# Substitutions in a minibinder against a putative restriction endonuclease domain

The target is the putative restriction endonuclease domain-containing protein of *Sulfoacidibacillus ferrooxidans*.

Target sequence: MAAVNPEDLERYEMIEGVVYDMSPSPSEGHQRATTAIGSLFFSAFKGQCRTYVSPFDVWPTGDTKDAYVQPDVTVICNANKITHDGCVGAPDLVVEVLSPSTAGKDRKAKLHLYQRSGVREYWIVDPVMRTVEVFSIDQNIFGPAETYAAGEDEFVPVGIKEGLQISLGDIFN

Starting minibinder sequence: MLKFSDRRRRFLFNFSELAMYIDDDDDYRLMYEIAYLFRTGQLTDEEAERYMRELGERVGPDFYELFERVFGR

Predicted complex (target, then binder):
């Protein structure tokens, strides 16, 4: 996506001052995975954390001039970060569900952003590959992804909540 | 989905790390297409290895080193 004036966009994200057009509608598979994860997290985190689905505004570094994103699913356990307009500061868990148009550099930019922001757990969900890649923070660095694949694994553990796991079948079918 | 071969499993589980070494969007899309065809049984191990080797030779030495961890003996 080319950098453009955000006032001209229906939906956008901004990372390190670069604006990305997010206006194209997501696929059925993207919507189904997002809906499933959002619903499951809402139920599982109820009373402890807030769960939101896109569109939901997040400024993960706390600096509104640095980065602005609308993750597909956002889990926030520190209510002080929640404002009327969205989340200012790093969520505890962020889920991004890939679309066919996702570029490799978008992938890199978001991984680095969520790491430097202090997101505790980051999921890349691919509805085409039917995989979930989980990055967990350790001493401010994401380790290598733990990858879970439909047809190989049945569940994805949710690291920020002990004992919680999500069925891959619920996410992808 | 077909049962995973050792190489198929290794490729899938290393996909994000491989992607970090790719800067060209066309190269990324090519790798993604190879991964999809491989995961769905539309490429043999030998075909997937050949396509990924050709990509690695174009992308650079750091990618090629990781490629060898996935497809090497």
């Amino acid at each position: 996506m080319a950098a453009v004036n955000p006032e001209d966009l229906e939906r956008y994200e901004m990372i390190e001052g670069v604006v990305y057009d997010m206006s194209p509608s997501p696929s059925e598979g993207h919507q189904r995975a997002t809906t499933a994860i959002g619903s499951l997290f809402f139920s599982a985190f109820k009373g402890q954390c807030r769960t939101y689905v896109s569109p939901f505004d997040v400024w993960p570094t706390g600096d509104t001039k640095d980065a602005y994103v609308q993750p597909d699913v956002t889990v926030i356990c520190n209510a002080n970060k929640i404002t009327h307009d969205g989340c200012v500061g790093a969520p505890d868990l962020v889920v991004e569900v890939l679309s066919p148009s996702t570029a490799g550099k978008d992938r890199k930019a978001k991984l680095h952003l969520y790491q430097r922001s202090g997101v505790r757990e980051y999921w890349i969900v691919d509805p085409v590959m039917r995989t979930v890649e989980v990055f967990s923070i350790d001493q401010n660095i994401f380790g290598p992804a733990e990858t879970y694949a439909a047809g190989e694994d049945e569940f994805v553990p949710v690291g920020i909540k002990e004992g919680l796991q999500i069925s891959l079948g619920d996410i992808f079918n | 989905m077909l049962k995973f071969s050792d190489r198929r499993r290794r490729f899938l589980f290393n996909f994000s790390e491989l992607a970090m070494y790719i800067d060209d969007d066309d190269d990324y899309r090519l790798m993604y297409e190879i991964a999809y065809l491989f995961r769905t049984g539309q490429l043999t191990d030998e075909e997937a290895e050949r396509y990924m080797r050709e990509l690695g030779e174009r992308v650079g030495p750091d990618f090629y080193e990781l490629f060898e961890r996935v497809f090497g003996r």

All structures and binding effects described here are computed predictions, not experimental measurements.

## The second helix and the loop before it

Given the substitution of binder tyrosine 32 to phenylalanine, the mutant is expected to bind far more weakly than its parent, the starting design. Tyr32, in the second helix, donates or accepts a hydrogen bond with target Asp126 and rests against Asp126 and Met129. Phenylalanine keeps the ring but lacks the hydroxyl, and the mutant cannot be placed reliably on the target. This suggests that the hydrogen bond is an anchor.

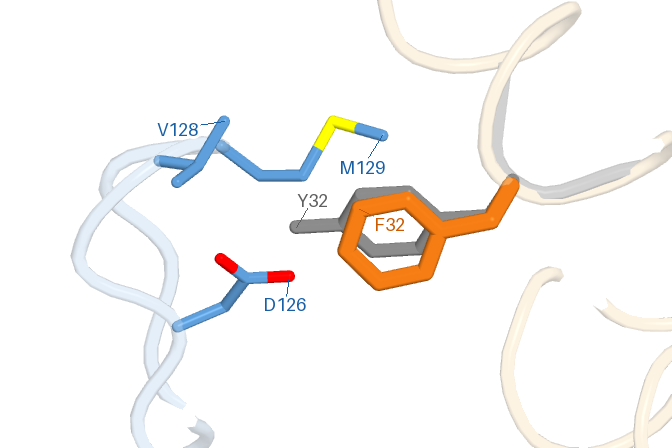
Tyrosine 32 (old side chain, gray) to phenylalanine (new, orange), overlaid on the parent's pose, with target Asp126, Val128 and Met129 (blue). Each close-up shows one of several predicted models, with close polar atoms joined by dashes; the discussion ignores those that don't recur across predictions.

The next substitution is aspartate 23 to asparagine, and the resulting binder is predicted to be about as tight as the parent. This loop residue trades a salt bridge with target Lys108 for a hydrogen bond, while binder Tyr28 gains a hydrogen bond to target Arg107. A neutral polar partner for the lysine appears sufficient, but the parent keeps Asp23.

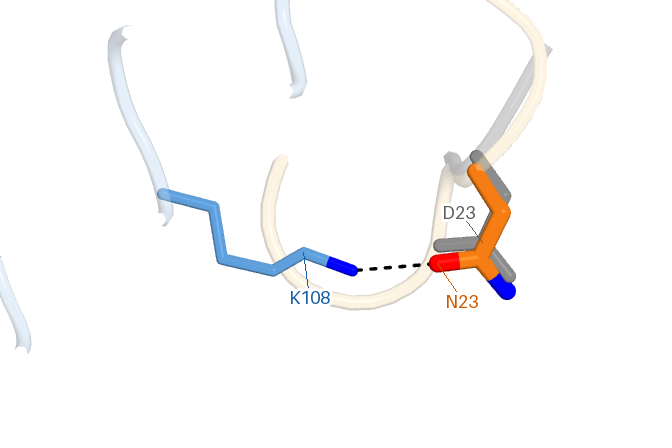
Aspartate 23 to asparagine, with target Lys108.

For tyrosine 28 to lysine, the predicted effect on binding is strongly unfavorable. From the second helix, Tyr28 lies against target Ala103, Gly104 and Arg107, whereas the mutant has no dependable bound arrangement. Lysine probably suffers both from lacking a flat ring and from bringing positive charge toward Arg107. Tyr28 stays.

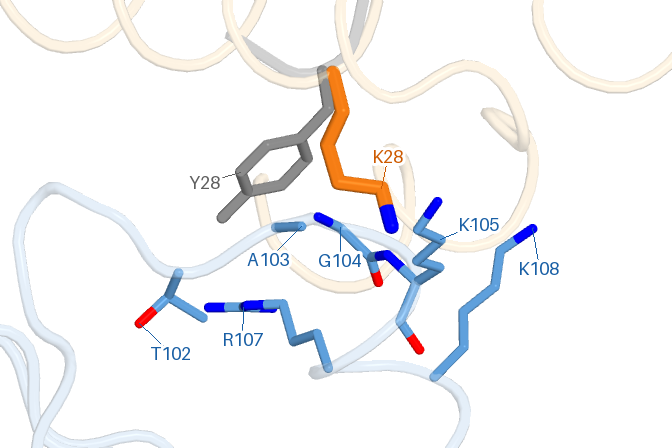
Tyrosine 28 to lysine, overlaid on the parent's pose, with target residues including Ala103, Gly104 and Arg107.

Given tyrosine 32 to arginine, the mutant is expected to fall far short of the parent in binding. Arginine forms a salt bridge with target Asp126 but gives up the ring's packing against Asp126 and Met129. Binder Ala35 gains contact with Met129 as binder Tyr36 loses it, and the backbone of binder Ile22 loses its hydrogen bond to target Lys108. Taken with the phenylalanine mutant, this implies that the site needs a ring and a polar tip together, so tyrosine remains.

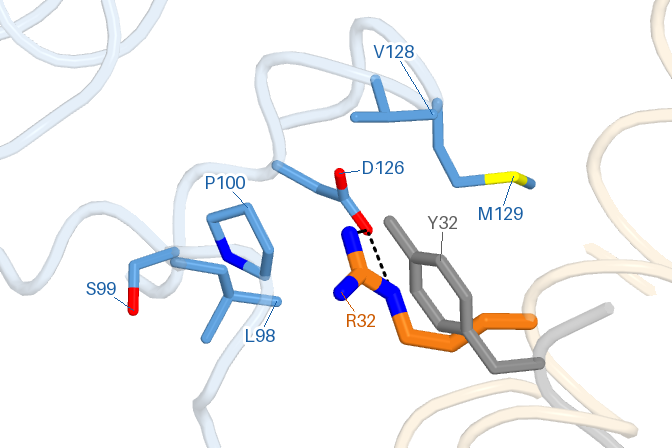
Tyrosine 32 to arginine, with target residues including Pro100, Asp126 and Met129.

## The first helix

Under evaluation next is serine 16 to asparagine, and the modelled binder is much looser than the parent. Ser16 hydrogen-bonds to target Arg107 and Glu133, and its backbone also bonds to Glu133. No convincing complex emerges with asparagine, perhaps because the larger amide cannot fit where the small hydroxyl does. Ser16 is retained.

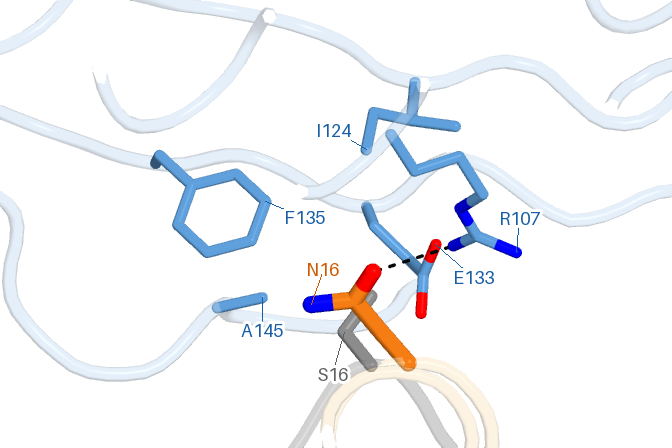
Serine 16 to asparagine, with target residues including Arg107, Glu133 and Phe135.

Looking at phenylalanine 15 to valine, the computed verdict is strongly unfavorable. Phe15 sits against target Arg107, and the mutant's position on the target is uncertain. An aromatic face suits the flat, charged end of arginine; valine offers no such face, and its branching is also less suited to a helix. Either could contribute, and the parent is unchanged.

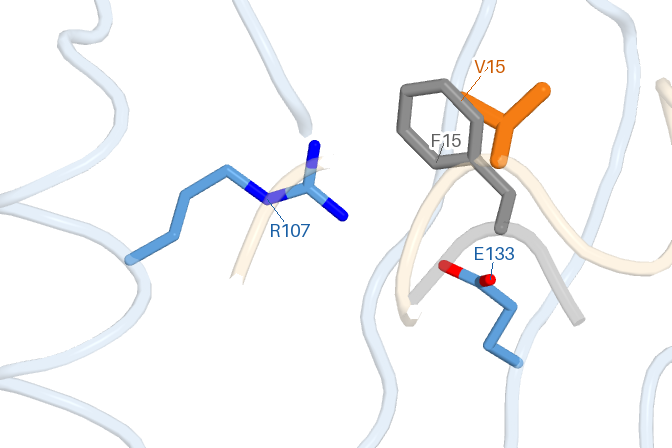
Phenylalanine 15 to valine, with target Arg107 and Glu133.

With tyrosine 21 changed to lysine, the mutant is expected to bind less well than the parent. Tyr21, at the end of the first helix, only grazes target Lys108. Lysine finds no lasting contact, and binder Met20 loses its contact with target His112. Repulsion from Lys108 or a shift in the helix end may be responsible. The substitution is dropped.

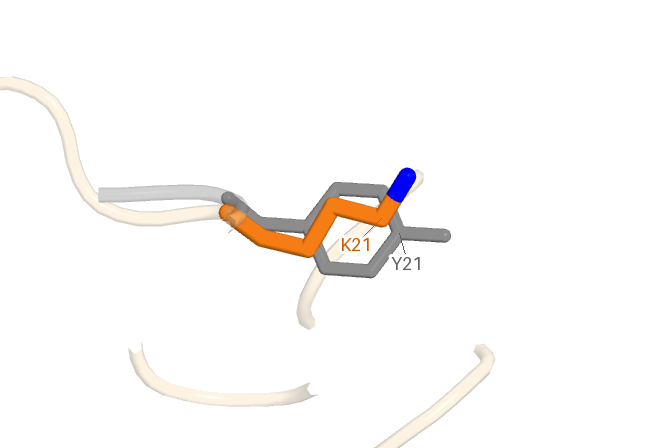
Tyrosine 21 to lysine, with no target residue near enough to draw.

The substitution now is phenylalanine 13 to asparagine, and the resulting binder is predicted to be far tighter than the parent. Phe13 merely leans on Thr147, in a target strand, whereas Asn13 hydrogen-bonds to both its backbone and its side chain. Binder Arg9 also gains a hydrogen bond to the Thr147 backbone and a salt bridge with target Asp153, and binder Leu12 settles against Thr147. The smaller amide seems to satisfy the strand's polar groups while letting its neighbors approach. This mutant becomes the parent.

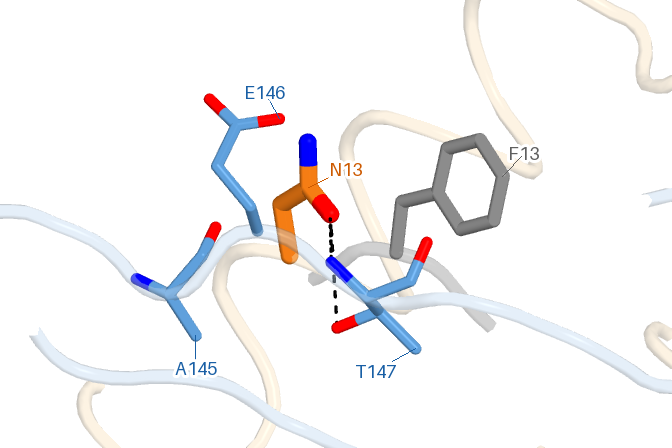
Phenylalanine 13 to asparagine, with target Ala145, Glu146 and Thr147.

## Around the target helix bearing Arg107

For aspartate 25 to glutamate, the binding prediction is favorable. Asp25, early in the binder's second helix, scarcely reaches target Ala103 and Lys105. Glutamate, longer by a methylene group, lies against Ala103 and hydrogen-bonds to the backbone of target Gly104 and Lys105. These residues begin a helix, where free backbone NH groups suit a carboxylate, so reach is the likely explanation. Glu25 joins Asn13 in the parent.

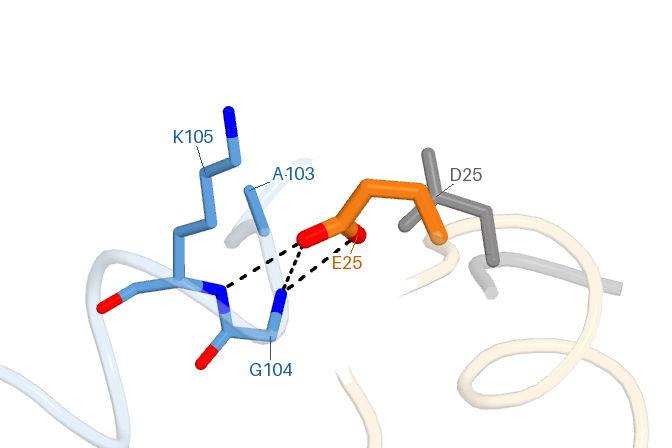
Aspartate 25 to glutamate, with target Ala103, Gly104 and Lys105.

Given phenylalanine 15 to leucine, the mutant is expected to bind far less well than the parent. The ring that meets target Arg107 is gone, and no trustworthy binding mode is found. Leucine is hydrophobic and favors helices, so valine's poor helix preference is unlikely to be the whole explanation at this position. The missing ring is the common factor, and Phe15 stays.

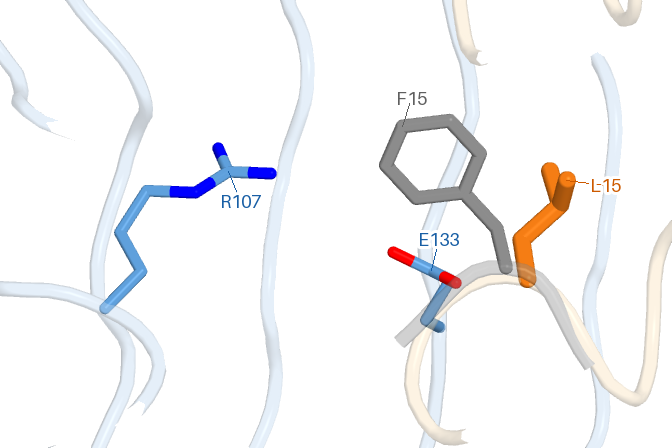
Phenylalanine 15 to leucine, with target Arg107 and Glu133.

## The target's strands and adjoining loops

Next comes arginine 39 to leucine, which gives a looser predicted binder than the parent. From the second helix, Arg39 hydrogen-bonds to the backbone of target Met129, Arg130 and Ala150, contacts Met129, Thr131 and Ala149, and forms a salt bridge with Glu152. Leucine keeps only the packing with Met129. The backbone of binder Phe4 gains a hydrogen bond to Glu152, but binder Arg8 loses its salt bridge there, and binder Asn13 loses packing with target Ala145 and a hydrogen bond to Thr147. A nonpolar side chain apparently cannot support this network, and Arg39 is kept.

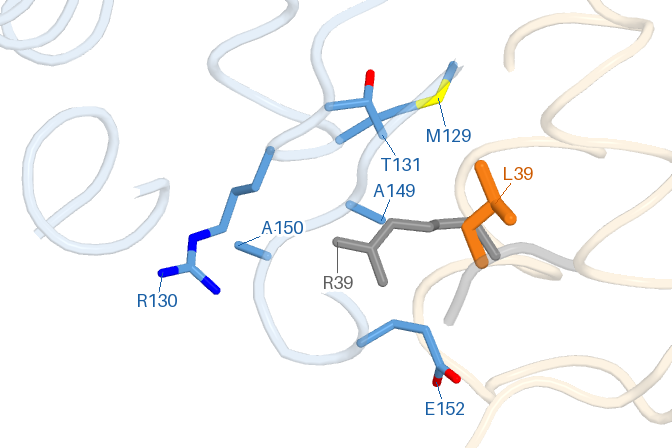
Arginine 39 to leucine, with target residues including Met129, Arg130, Ala150 and Glu152.

Looking at glutamate 17 to histidine, the computed verdict is favorable. Glu17, in the first helix, only brushes target Phe135 and the loop from Gly143 to Ala145. Histidine hydrogen-bonds to the backbone of target Phe142 and rests on Gly143, while binder Asn14 gains contact with Pro144. A flat, polar ring plausibly suits the backbone that glycine leaves exposed. His17 is carried into the parent.

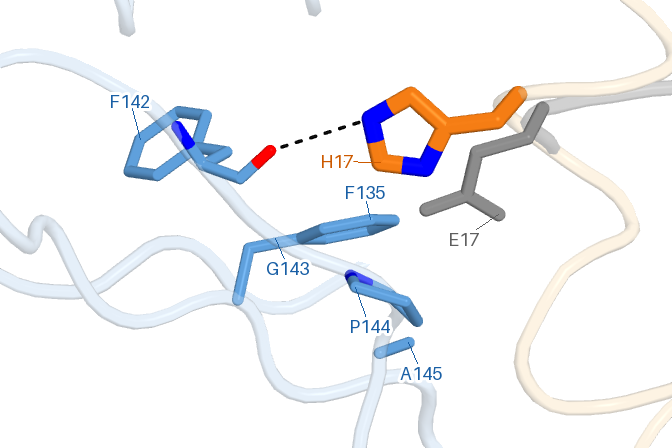
Glutamate 17 to histidine, with target Phe135 and Phe142 through Ala145.

With phenylalanine 4 changed to methionine, the mutant is expected to roughly equal the parent in binding. Phe4, in the binder's opening loop, touches target Ala149 and Glu152 and bonds to Glu152 through its backbone. Methionine makes no persistent contact, which suggests that these interactions contribute little. The parent keeps Phe4.

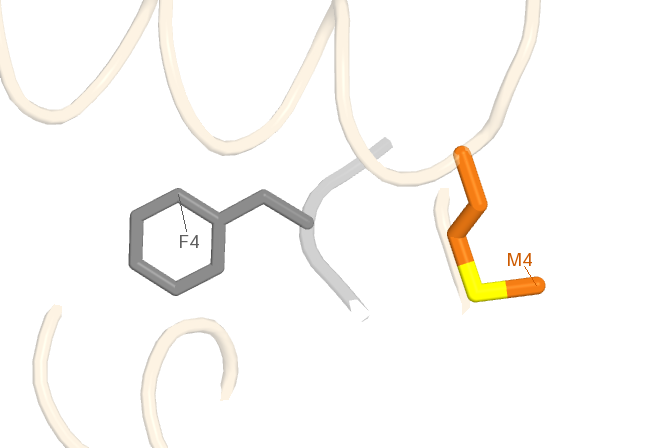
Phenylalanine 4 to methionine, with the parent overlaid on the mutant's pose and no target residue near enough to draw.

## The target surface from Arg107 to Leu111

The substitution here is methionine 20 to glutamate, and the modelled binder is about as tight as the parent. Either side chain extends from the first helix to lie against target Lys108 and Leu111. Glutamate forms no salt bridge with the lysine, so its carbon stem may simply stand in for methionine. Met20 remains.

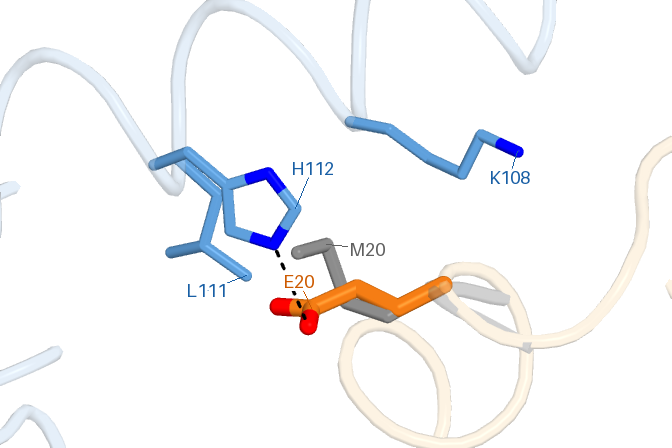
Methionine 20 to glutamate, with target Lys108, Leu111 and His112.

For phenylalanine 15 to lysine, the binding prediction is strongly unfavorable. A positive charge replaces the ring beside target Arg107, and the mutant has no well-defined placement. Repulsion may add to the penalty, but valine, leucine and lysine all lack aromaticity, which is the simplest shared explanation. Phe15 is retained.

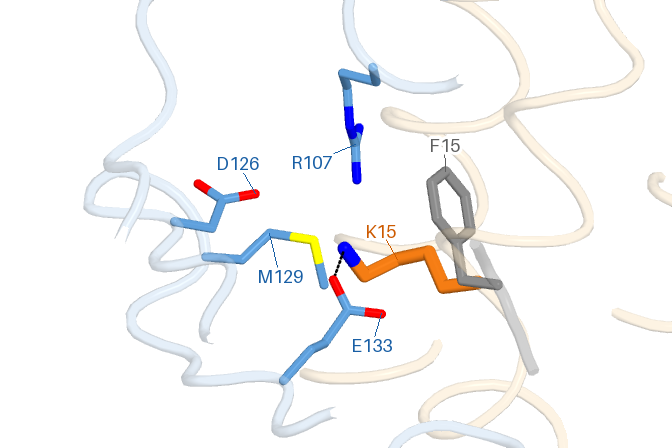
Phenylalanine 15 to lysine, with target Arg107, Asp126, Met129 and Glu133.

## The whole interface

The best design combines phenylalanine 13 to asparagine, aspartate 25 to glutamate and glutamate 17 to histidine. It is predicted to bind far better than the starting design, and its interface is modelled with confidence.

Final sequence: MLKFSDRRRRFLNNFSHLAMYIDDEDDYRLMYEIAYLFRTGQLTDEEAERYMRELGERVGPDFYELFERVFGR

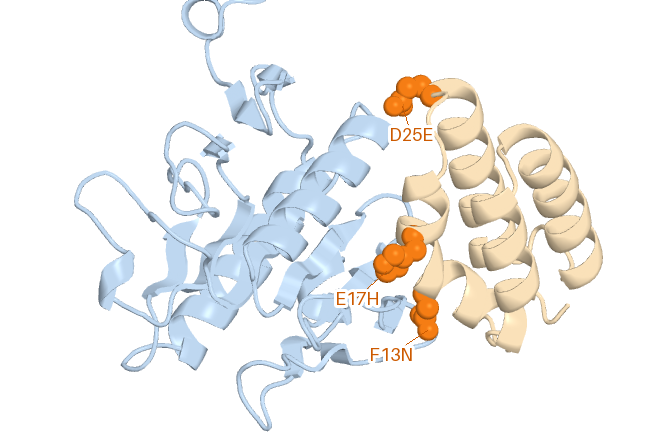
The final complex, with the target pale blue, the binder pale orange and the substituted side chains as orange spheres.

The predictions favor a binder that surrounds target Arg107 with aromatic rings at positions 15 and 28 and a small hydroxyl at 16, which also reaches target Glu133. They favor tyrosine at 32 for target Asp126 and Met129, and arginine at 39 for the target backbone around Met129 and Ala150.

The predicted gains all involve side chains that hydrogen-bond to the target's backbone: asparagine at 13 for Thr147, glutamate at 25 for Gly104 and Lys105, and histidine at 17 for Phe142. Binder positions 4, 20 and 23 each tolerate the one alternative tried. The predictions argue against lysine at 15, 21 or 28, near the target's positively charged helix, and against an aliphatic residue at 15 or 39, a bulkier amide at 16, or the loss of either ring or hydroxyl at 32.